# Substitutions in an antibody against a FUBI-like protein

The surface this antibody Fv covers on the human putative ubiquitin-like protein FUBI-like protein ENSP00000310146 combines a small proline-containing loop, strands bearing both nonpolar and charged side chains, and the C-terminal tail.

Target sequence: MRGRRRAWRGAWRGGGAADLSLLCPQVAYVRARELHTLEVTGLETVAQSKAHVASLEGLIPEDKVVLLAGSPLQNEATLGQCGVEALTTLEVVGRRLGVHNV

Starting antibody: VH: EVQLVESGGGLVQPGRSLRLSCTASGFFFKNYFMSWVRQAPGKGLEWVAEIAPINHGSHTEYAESVKGRFTISRDDSKSIVYLQMNSLRTEDTALYYCTRLYFHPDYDLDDYYESMDVWGKGTTVTVSS VL: DIQMTQSPSSVSASVGDRVTITCRASQSVGSYLNWYQQKPGKAPKLLIYAASSLQSGVPSRFSGSGSGTDFTLTISSLQPEDFASYFCQQDDSYPLTFGGGTKVEME

Here is the predicted structure of the unmutated complex.
Amino acid sequence: MRGRRRAWRGAWRGGGAADLSLLCPQVAYVRARELHTLEVTGLETVAQSKAHVASLEGLIPEDKVVLLAGSPLQNEATLGQCGVEALTTLEVVGRRLGVHNV
Amino acid sequence: EVQLVESGGGLVQPGRSLRLSCTASGFFFKNYFMSWVRQAPGKGLEWVAEIAPINHGSHTEYAESVKGRFTISRDDSKSIVYLQMNSLRTEDTALYYCTRLYFHPDYDLDDYYESMDVWGKGTTVTVSS
Amino acid sequence: DIQMTQSPSSVSASVGDRVTITCRASQSVGSYLNWYQQKPGKAPKLLIYAASSLQSGVPSRFSGSGSGTDFTLTISSLQPEDFASYFCQQDDSYPLTFGGGTKVEME
């Protein structure tokens, strides 16, 4: 694969990206209080995406968790590792203490 | 279609071991918390064990009644959750369900709520002399 | 551990009846309370999460209310497919615990 738009699919096909410098940016969405558009390659970490949206809304990123389709994402994972695709919506909500160590 | 399919149940004597498997399909398995819930014949539901996603260190939690005897684990390459059940007792006799935990966002309250949104059909474990 | 007490343990009702099931927690669980339906021989199905939020695909005759320790599931007009057992479950703290269940059966 040589196209930048293939970065997400490479992570899903059981291999790491063969040449990450050729990844095409794609559009994804992040919902916190408002919906934001992001240009993503899949190499970004969840923490980077969270920090970006937090800066736009004046939030504290350490107080937030990122969800994808009902699953909590870890800060250190890349968006590609988490299965984020073009037009995917990430969701940012407050982190609660207690069950399900997120 | 999201599916969970349990297997590995059977009839075993007390003190023996059994391993249950739950094969997941139709979703990005490695991102989800997974759990086991059991139901003794004619009885209610009892939460047994939970395992976090690999990206959260695969932390586990257990009901007190099974702690030290049961081990939950996962293989994300195969999309399978396991329940290793050692030192089985007659009170472990139940239908064992695999479940997926879903995190529901609530933007108004800036919070999330968890539920078991997908259940398998279960696999029966009978522990009898 | 948080004990969940459901009442009644069973109710006999007819199609069209309003059915109310209660669930009491031994300590506050906030709104971290789910309701499940289980038909005979079937796996449980999520009806309500967060005490009052309806799961996708669940008919609007089901509603949930309450917070803290006292919760109610209401079926506004019982349908033939609603004869089943109903379980509440708290998701506030480990261990996760279920109520003992309420069986709704045909009169």

All structures and binding effects here are computed, not measured. Antibody residues carry HC (heavy chain) or LC (light chain), and unprefixed residues are the target's. Numbering is sequential along each chain. Each variant is made from the best design so far, the incumbent.

## HC Lys30 to Asn, HC Tyr32 to Pro, LC Tyr32 to Asn

In CDR-H1, HC Lys30 and HC Tyr32 hydrogen-bond to the backbones of Gln81 and Ala69, respectively. In CDR-L1, LC Tyr32 rests against Arg96.

The variant is predicted to bind slightly more tightly and becomes the incumbent. Both CDR-H1 bonds disappear, while LC Asn32 hydrogen-bonds to Arg96. No single substitution can be credited.

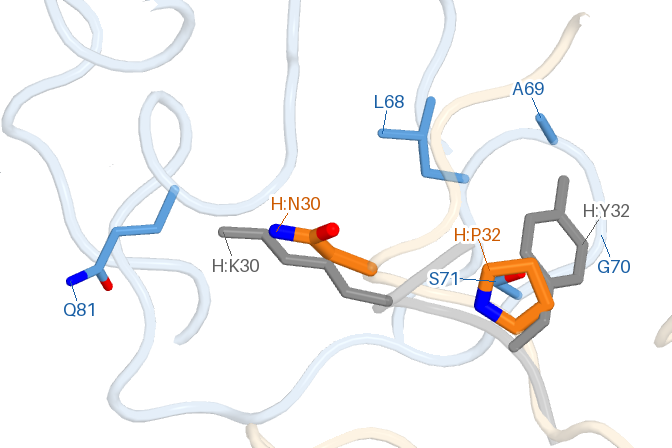
HC Tyr32 to Pro and HC Lys30 to Asn near Ala69, Ser71 and Gln81, with old side chains gray, new ones orange and target residues blue. Dashes in these pictures mark polar contacts in a single prediction; the discussion ignores those that don't recur across predictions.

## HC His56 to Asn, HC Tyr102 to Arg, HC Asp110 to Lys

HC His56 in CDR-H2 touches Pro72, Gln74 and Val102. In CDR-H3, HC Tyr102 covers Ala69 and Gly70, while HC Asp110 salt-bridges Lys64 and hydrogen-bonds to Gly94.

Versus the incumbent, this is predicted to be a far weaker binder. HC Arg102 bonds to Ala69, but HC Asn56 leaves Pro72 and Val102, and HC Lys110 loses the aspartate's bonds. Lost packing and repulsion from Lys64 may both contribute.

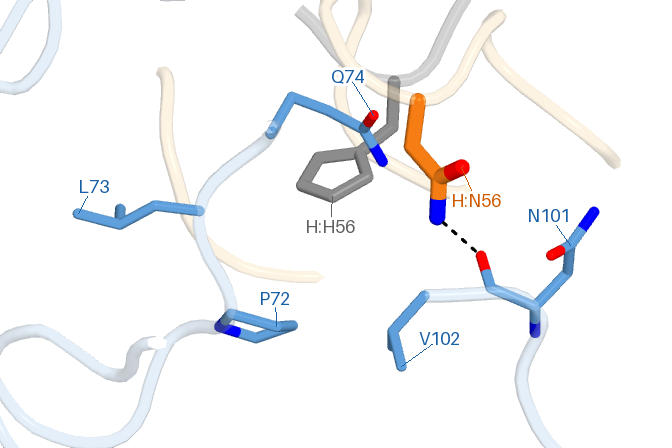
HC His56 to Asn near Pro72, Gln74 and Val102.

## HC Leu101 to Ile, HC Asp108 to Glu, HC Asp111 to Leu

Within CDR-H3, HC Leu101 touches His100, HC Asp108 has no stable partner, and HC Asp111 salt-bridges Arg96.

These substitutions appear to improve modelled binding and are carried forward. The new side chains at most graze the target, although HC Tyr112 gains contact with Val102. The contacts do not readily explain the gain.

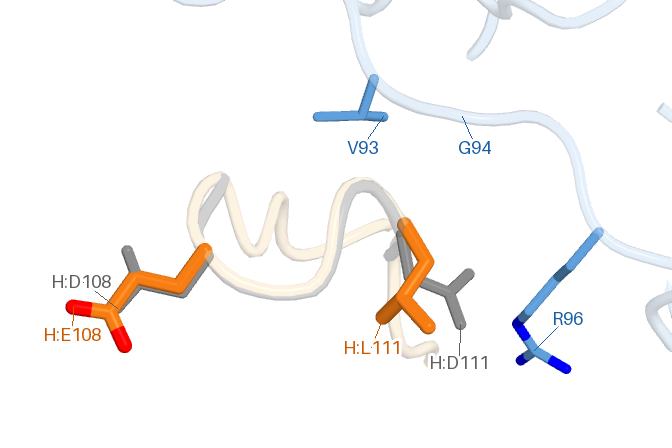
HC Asp111 to Leu and HC Asp108 to Glu, with Val93, Gly94 and Arg96.

## HC Phe33 to Leu

HC Phe33 in CDR-H1 spans loop and tail, touching Pro72, His100 and Val102.

The substitution leaves predicted binding about as it is, so the incumbent stays. Leucine misses Val102 but retains Pro72 and His100, suggesting that a nonpolar side chain can serve without being aromatic.

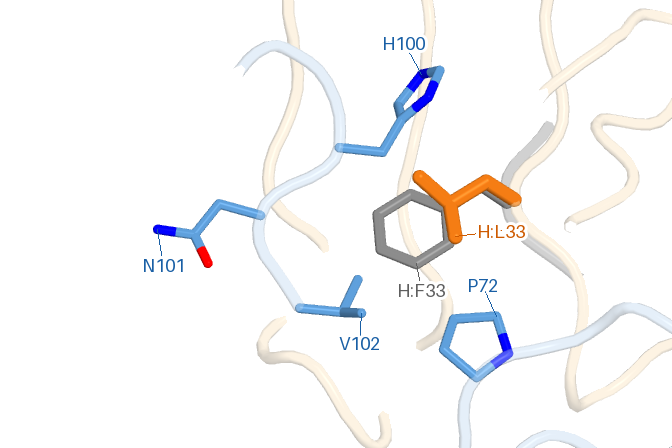
HC Phe33 to Leu beside Pro72, His100 and Val102.

## HC Asn30 to Lys, HC Pro32 to Tyr, LC Asn32 to Tyr

HC Asn30 has no lasting contact, HC Pro32 grazes Ser71, and LC Asn32 bonds to Arg96.

Restoring the starting residues makes predicted binding little different, and they are not adopted. The Gln81 and Ala69 bonds return, so the two sets of contacts seem nearly interchangeable in this background.

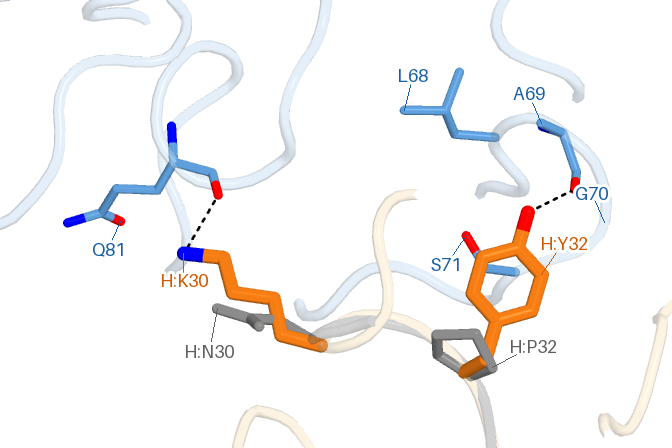
HC Pro32 to Tyr and HC Asn30 to Lys near Ala69, Ser71 and Gln81.

## HC Pro32 to Tyr, HC His56 to Phe, LC Asn32 to Tyr

HC Pro32 skims Ser71, HC His56 meets Pro72, Gln74 and Val102, and LC Asn32 bonds to Arg96.

This variant is expected to bind about as well as the incumbent, which stays. HC Phe56 adds Leu73, HC Tyr32 bonds to Ala69, and LC Tyr32 lies against Arg96. Added contacts need not bring a net gain.

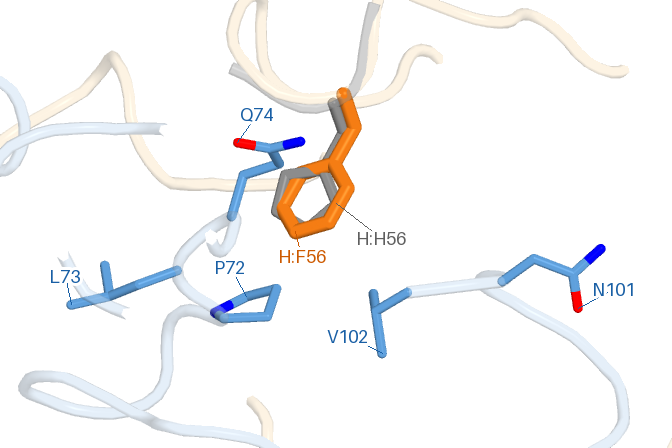
HC His56 to Phe beside Pro72, Leu73 and Gln74.

## HC Tyr107 to Trp

HC Tyr107 in CDR-H3 lies across Arg31, Glu91 and Val93, hydrogen-bonding to Glu91.

The variant is modelled as a roughly equal binder and is set aside. Tryptophan gives up that bond and Val93 but reaches Ala32, perhaps an even trade.

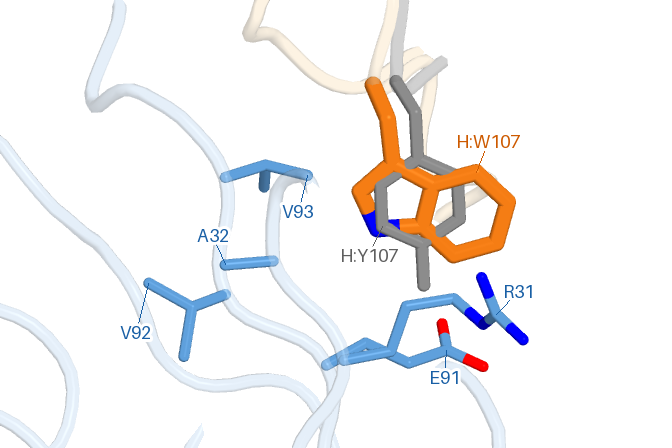
HC Tyr107 to Trp near Arg31, Ala32 and Glu91.

## HC Asp106 to Met

HC Asp106 in CDR-H3 only brushes Val93.

The substitution appears to have little effect on computed binding and is not kept. Methionine also just brushes Val93, so this position probably contributes little directly.

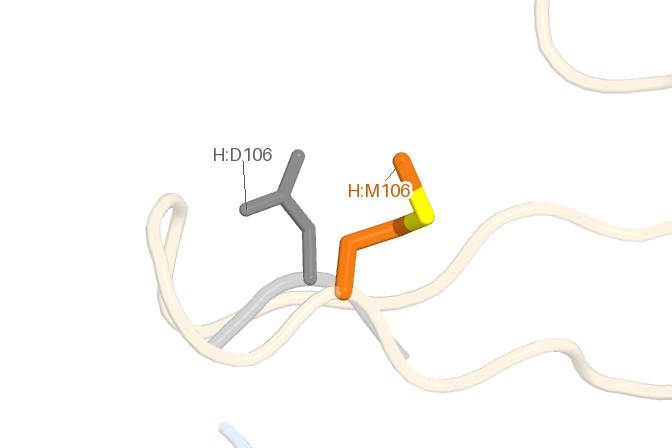
HC Asp106 to Met, with no target residue close enough to show.

## HC Phe33 to Tyr, HC Tyr107 to Lys, HC Asp110 to Lys

HC Phe33 touches Pro72, His100 and Val102. On the strands, HC Tyr107 bonds to Glu91, and HC Asp110 to Lys64 and Gly94.

What these substitutions do to predicted binding is weaken it slightly. HC Tyr33 preserves the ring's contacts, but neither lysine engages the target firmly. The likely cost is on the strands, perhaps softened as HC Leu109 reaches Arg31 and Ala32.

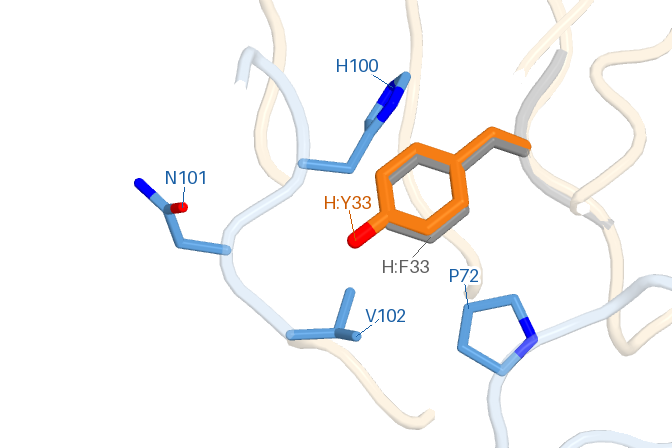
HC Phe33 to Tyr beside Pro72, His100 and Val102.

## HC Pro32 to Tyr, HC His56 to Phe, HC Leu109 to Asp

HC Pro32 grazes Ser71, HC His56 touches Pro72, Gln74 and Val102, and HC Leu109 in CDR-H3 has no stable partner.

The combination makes predicted binding slightly stronger and becomes the incumbent. HC Tyr32 regains the Ala69 bond, HC Phe56 adds Leu73, and HC Asp109 stays unengaged. The first two were neutral alongside LC Tyr32, so the difference may involve HC Asp109 or retaining LC Asn32.

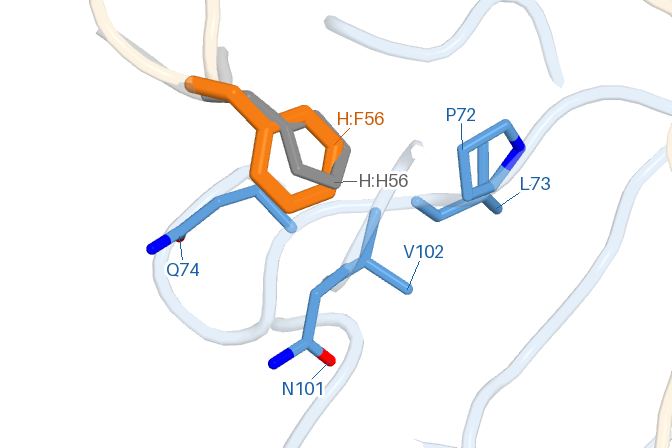
HC His56 to Phe near Pro72, Leu73 and Val102.

## HC Phe33 to Tyr

HC Phe33 still sits against Pro72, His100 and Val102.

The variant is expected to bind about as tightly as the incumbent and is not adopted. Tyrosine keeps the same partners. Its hydroxyl seems harmless, which points to the lysines in the earlier slight loss.

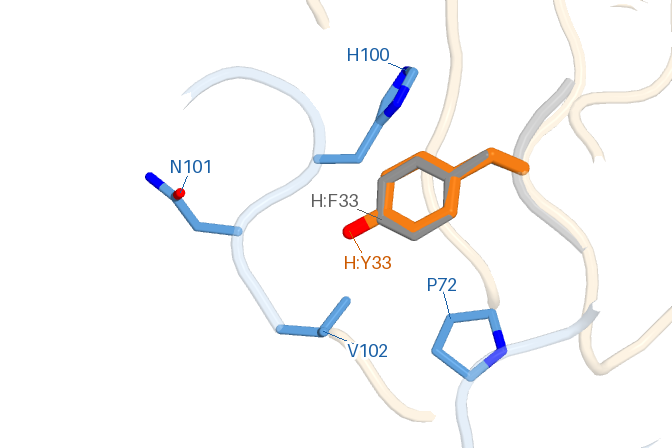
HC Phe33 to Tyr with Pro72, His100 and Val102.

## HC Asp110 to Tyr, HC Tyr112 to Phe, LC Asp91 to Tyr

HC Asp110 holds Lys64 and Gly94, and HC Tyr112 covers Val65, Val93, Arg96 and Val102. In CDR-L3, the backbone of LC Asp91 bonds to Arg96.

Versus the incumbent, the variant is predicted to be much weaker. HC Tyr110 exchanges Lys64 for Arg33, HC Phe112 retains the valines, and LC Tyr91 shifts to Val99 and His100. Replacing small acids with bulky rings may disturb the fit near these basic residues.

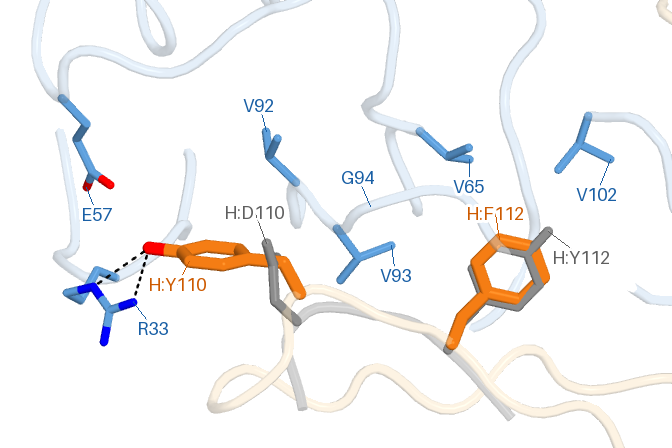
HC Tyr112 to Phe and HC Asp110 to Tyr near Arg33, Val65 and Gly94.

## HC Asn55 to Asp, HC Asp110 to Pro, LC Asn32 to Tyr

HC Asn55 in CDR-H2 touches Gln74, HC Asp110 engages Lys64 and Gly94, and LC Asn32 bonds to Arg96.

Modelled binding appears essentially unaffected, and the incumbent stays. HC Asp55 adds a backbone bond to Gln74, and LC Tyr32 leans on Arg96. HC Pro110 keeps the backbone pairing with Gly94 without the salt bridge, which seems dispensable in this combination.

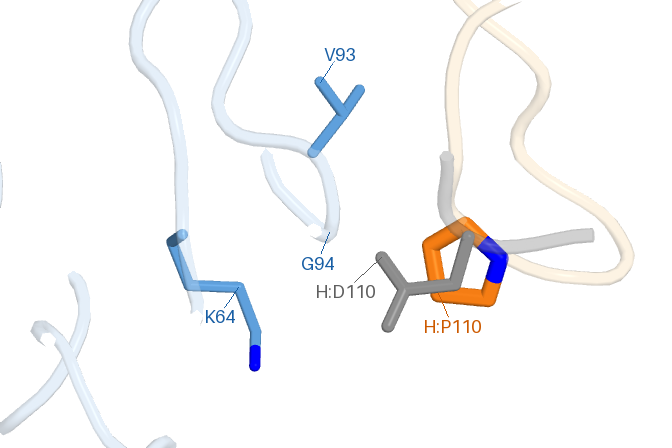
HC Asp110 to Pro beside Lys64, Val93 and Gly94.

## HC Tyr32 to Thr, LC Asn32 to Trp, LC Tyr94 to Gln

The outgoing residues hydrogen-bond to Ala69, Arg96 and His100, respectively, and LC Tyr94 also touches Val99.

The set leaves predicted binding about where it is and is not kept. Those bonds vanish as HC Thr32 skims Ser71, LC Trp32 rests on Arg96, and LC Gln94 retains Val99. A neutral total could conceal opposing effects.

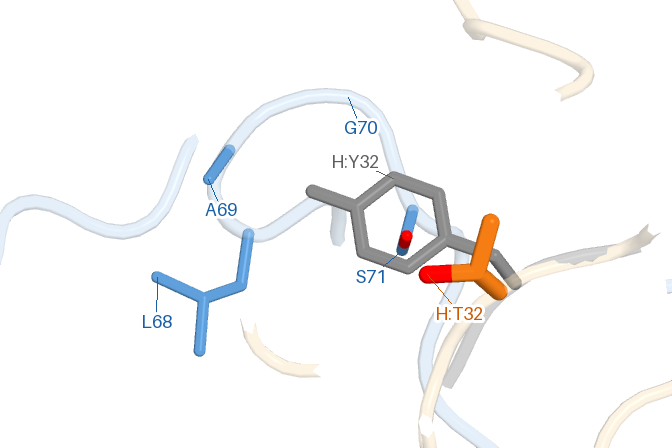
HC Tyr32 to Thr near Ala69 and Ser71.

## HC Phe33 to Gln, HC Asn55 to Asp, HC Phe56 to Gln

Both phenylalanines contact Pro72 and Val102, while HC Asn55 touches Gln74.

These substitutions make predicted binding weaker. HC Gln33 hydrogen-bonds to Asn101, HC Asp55 to Gln74, and HC Gln56 to Pro72 and Gln74. Such bonds compete with water and probably cannot repay the lost nonpolar packing.

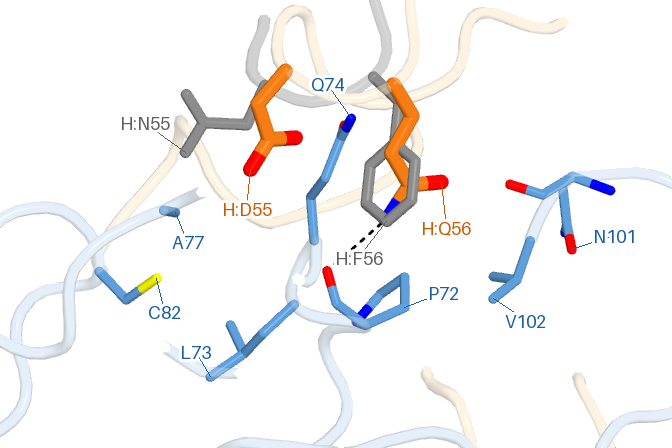
HC Phe56 to Gln and HC Asn55 to Asp near Pro72, Gln74 and Val102.

## HC Phe33 to Pro

HC Phe33 links Pro72 with His100 and Val102.

The variant is expected to bind less tightly than the incumbent. Proline retains only His100. Since leucine gives up Val102 without penalty, losing Pro72 or constraining the antibody backbone is the likelier cause.

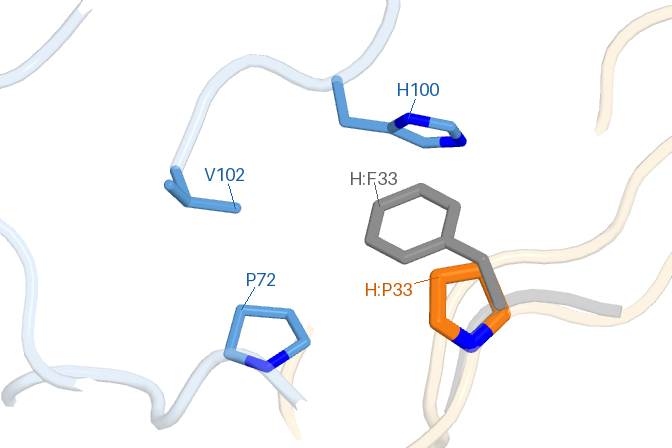
HC Phe33 to Pro beside Pro72, His100 and Val102.

## HC Glu50 to Thr, HC Tyr112 to Ala, HC Glu114 to Asp

HC Glu50 in CDR-H2 bonds to His100. HC Tyr112 covers Arg96 and nearby valines, and HC Glu114 salt-bridges Arg96.

This is predicted to be a slightly weaker binder than the incumbent. HC Asp114 preserves the bridge, but HC Thr50 loses the His100 bond and HC Ala112 leaves the valines. Either loss could be responsible.

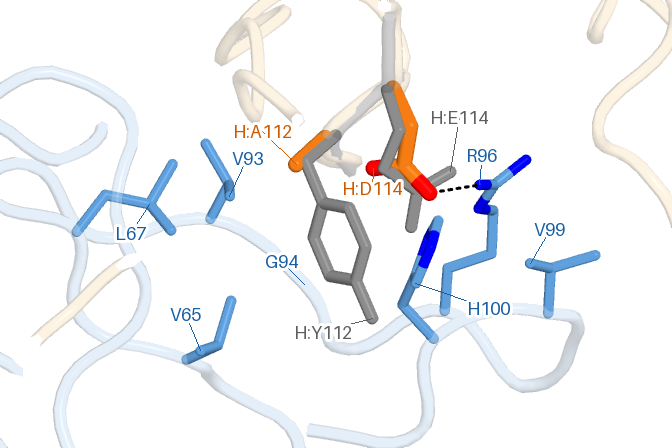
HC Tyr112 to Ala and HC Glu114 to Asp near Val65, Val93, Arg96 and His100.

## LC Asn32 to Trp

LC Asn32 hydrogen-bonds to Arg96 in the tail.

The substitution appears to improve modelled binding and is carried forward. Tryptophan lies against Arg96, plausibly because its broad, electron-rich ring suits arginine's flat, positive group. HC His59 and HC Tyr112 also gain bonds to the tail's backbone. Its earlier companions may have masked this benefit.

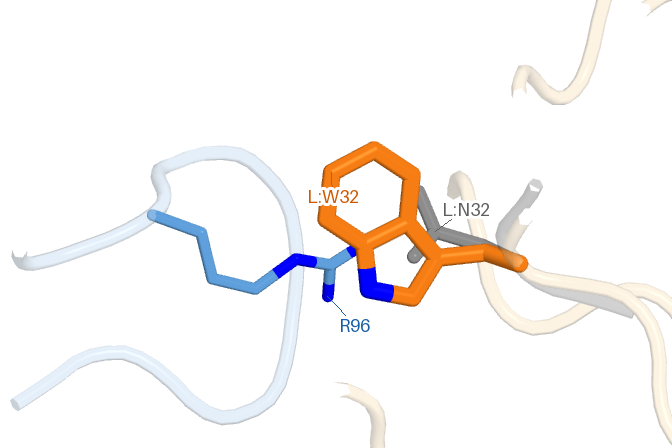
LC Asn32 to Trp beside Arg96.

## HC Tyr107 to Arg, LC Trp32 to Tyr, LC Asp92 to Asn

HC Tyr107 touches Arg31, Ala32, Glu91 and Val93, LC Trp32 covers Arg96, and LC Asp92 only skims the tail.

The set leaves predicted binding about the same, so the incumbent stays. HC Arg107 salt-bridges Glu91 and bonds to the Ala32 and Val92 backbones, while both LC positions keep their partners. Arginine's bonds might offset the smaller ring at LC position 32, but neither effect is isolated.

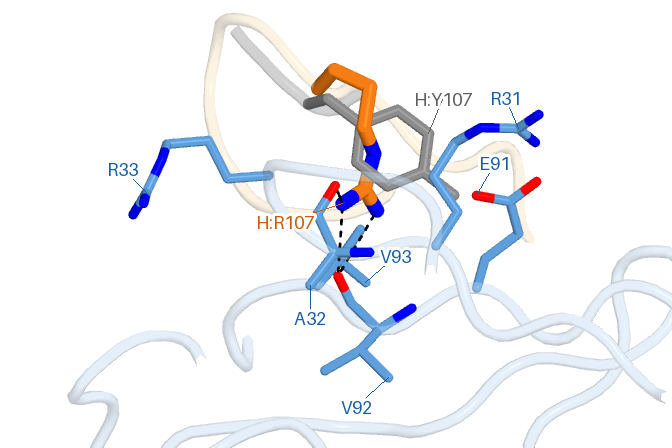
HC Tyr107 to Arg near Ala32, Glu91 and Val92.

## The resulting design

The best design overall is the variant made by LC Asn32 to Trp alone, and it is predicted to bind far better than the start. Relative to the starting antibody, it carries HC Lys30 to Asn, HC His56 to Phe, HC Leu101 to Ile, HC Asp108 to Glu, HC Leu109 to Asp, HC Asp111 to Leu and LC Tyr32 to Trp.

Final antibody: VH: EVQLVESGGGLVQPGRSLRLSCTASGFFFNNYFMSWVRQAPGKGLEWVAEIAPINFGSHTEYAESVKGRFTISRDDSKSIVYLQMNSLRTEDTALYYCTRIYFHPDYEDDLYYESMDVWGKGTTVTVSS VL: DIQMTQSPSSVSASVGDRVTITCRASQSVGSWLNWYQQKPGKAPKLLIYAASSLQSGVPSRFSGSGSGTDFTLTISSLQPEDFASYFCQQDDSYPLTFGGGTKVEME

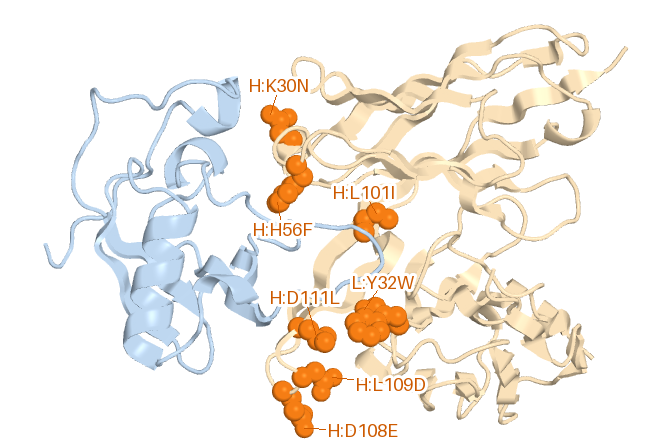
The final complex, with the target pale blue, the antibody pale orange and side chains that differ from the start as orange spheres.

## What this target wants

The predictions favor nonpolar cover where Pro72 meets the tail. Phenylalanine, tyrosine or leucine serves at HC position 33, and a ring, phenylalanine or histidine, at HC position 56. HC Phe103 also spans this patch, though it is never varied.

Along the tail, they favor an aromatic against Arg96 at LC position 32, with tryptophan best supported. The preferred design also keeps an acid at HC position 114 for Arg96, HC Glu50 for His100, and HC Tyr112 over Val65 and Val93. On the strands, HC position 107 accepts tyrosine, tryptophan or, in combination, arginine, while HC position 110 suits aspartate or, in combination, proline, pairing with the Gly94 backbone. HC Ile101, HC Glu108 and HC Leu111 are favored as a group.

The predictions disfavor proline at HC position 33. With less certainty, because these substitutions come in groups, they also argue against polar amides at HC positions 33 and 56, lysine at HC positions 107 and 110, and tyrosine in place of HC Asp110 and LC Asp91.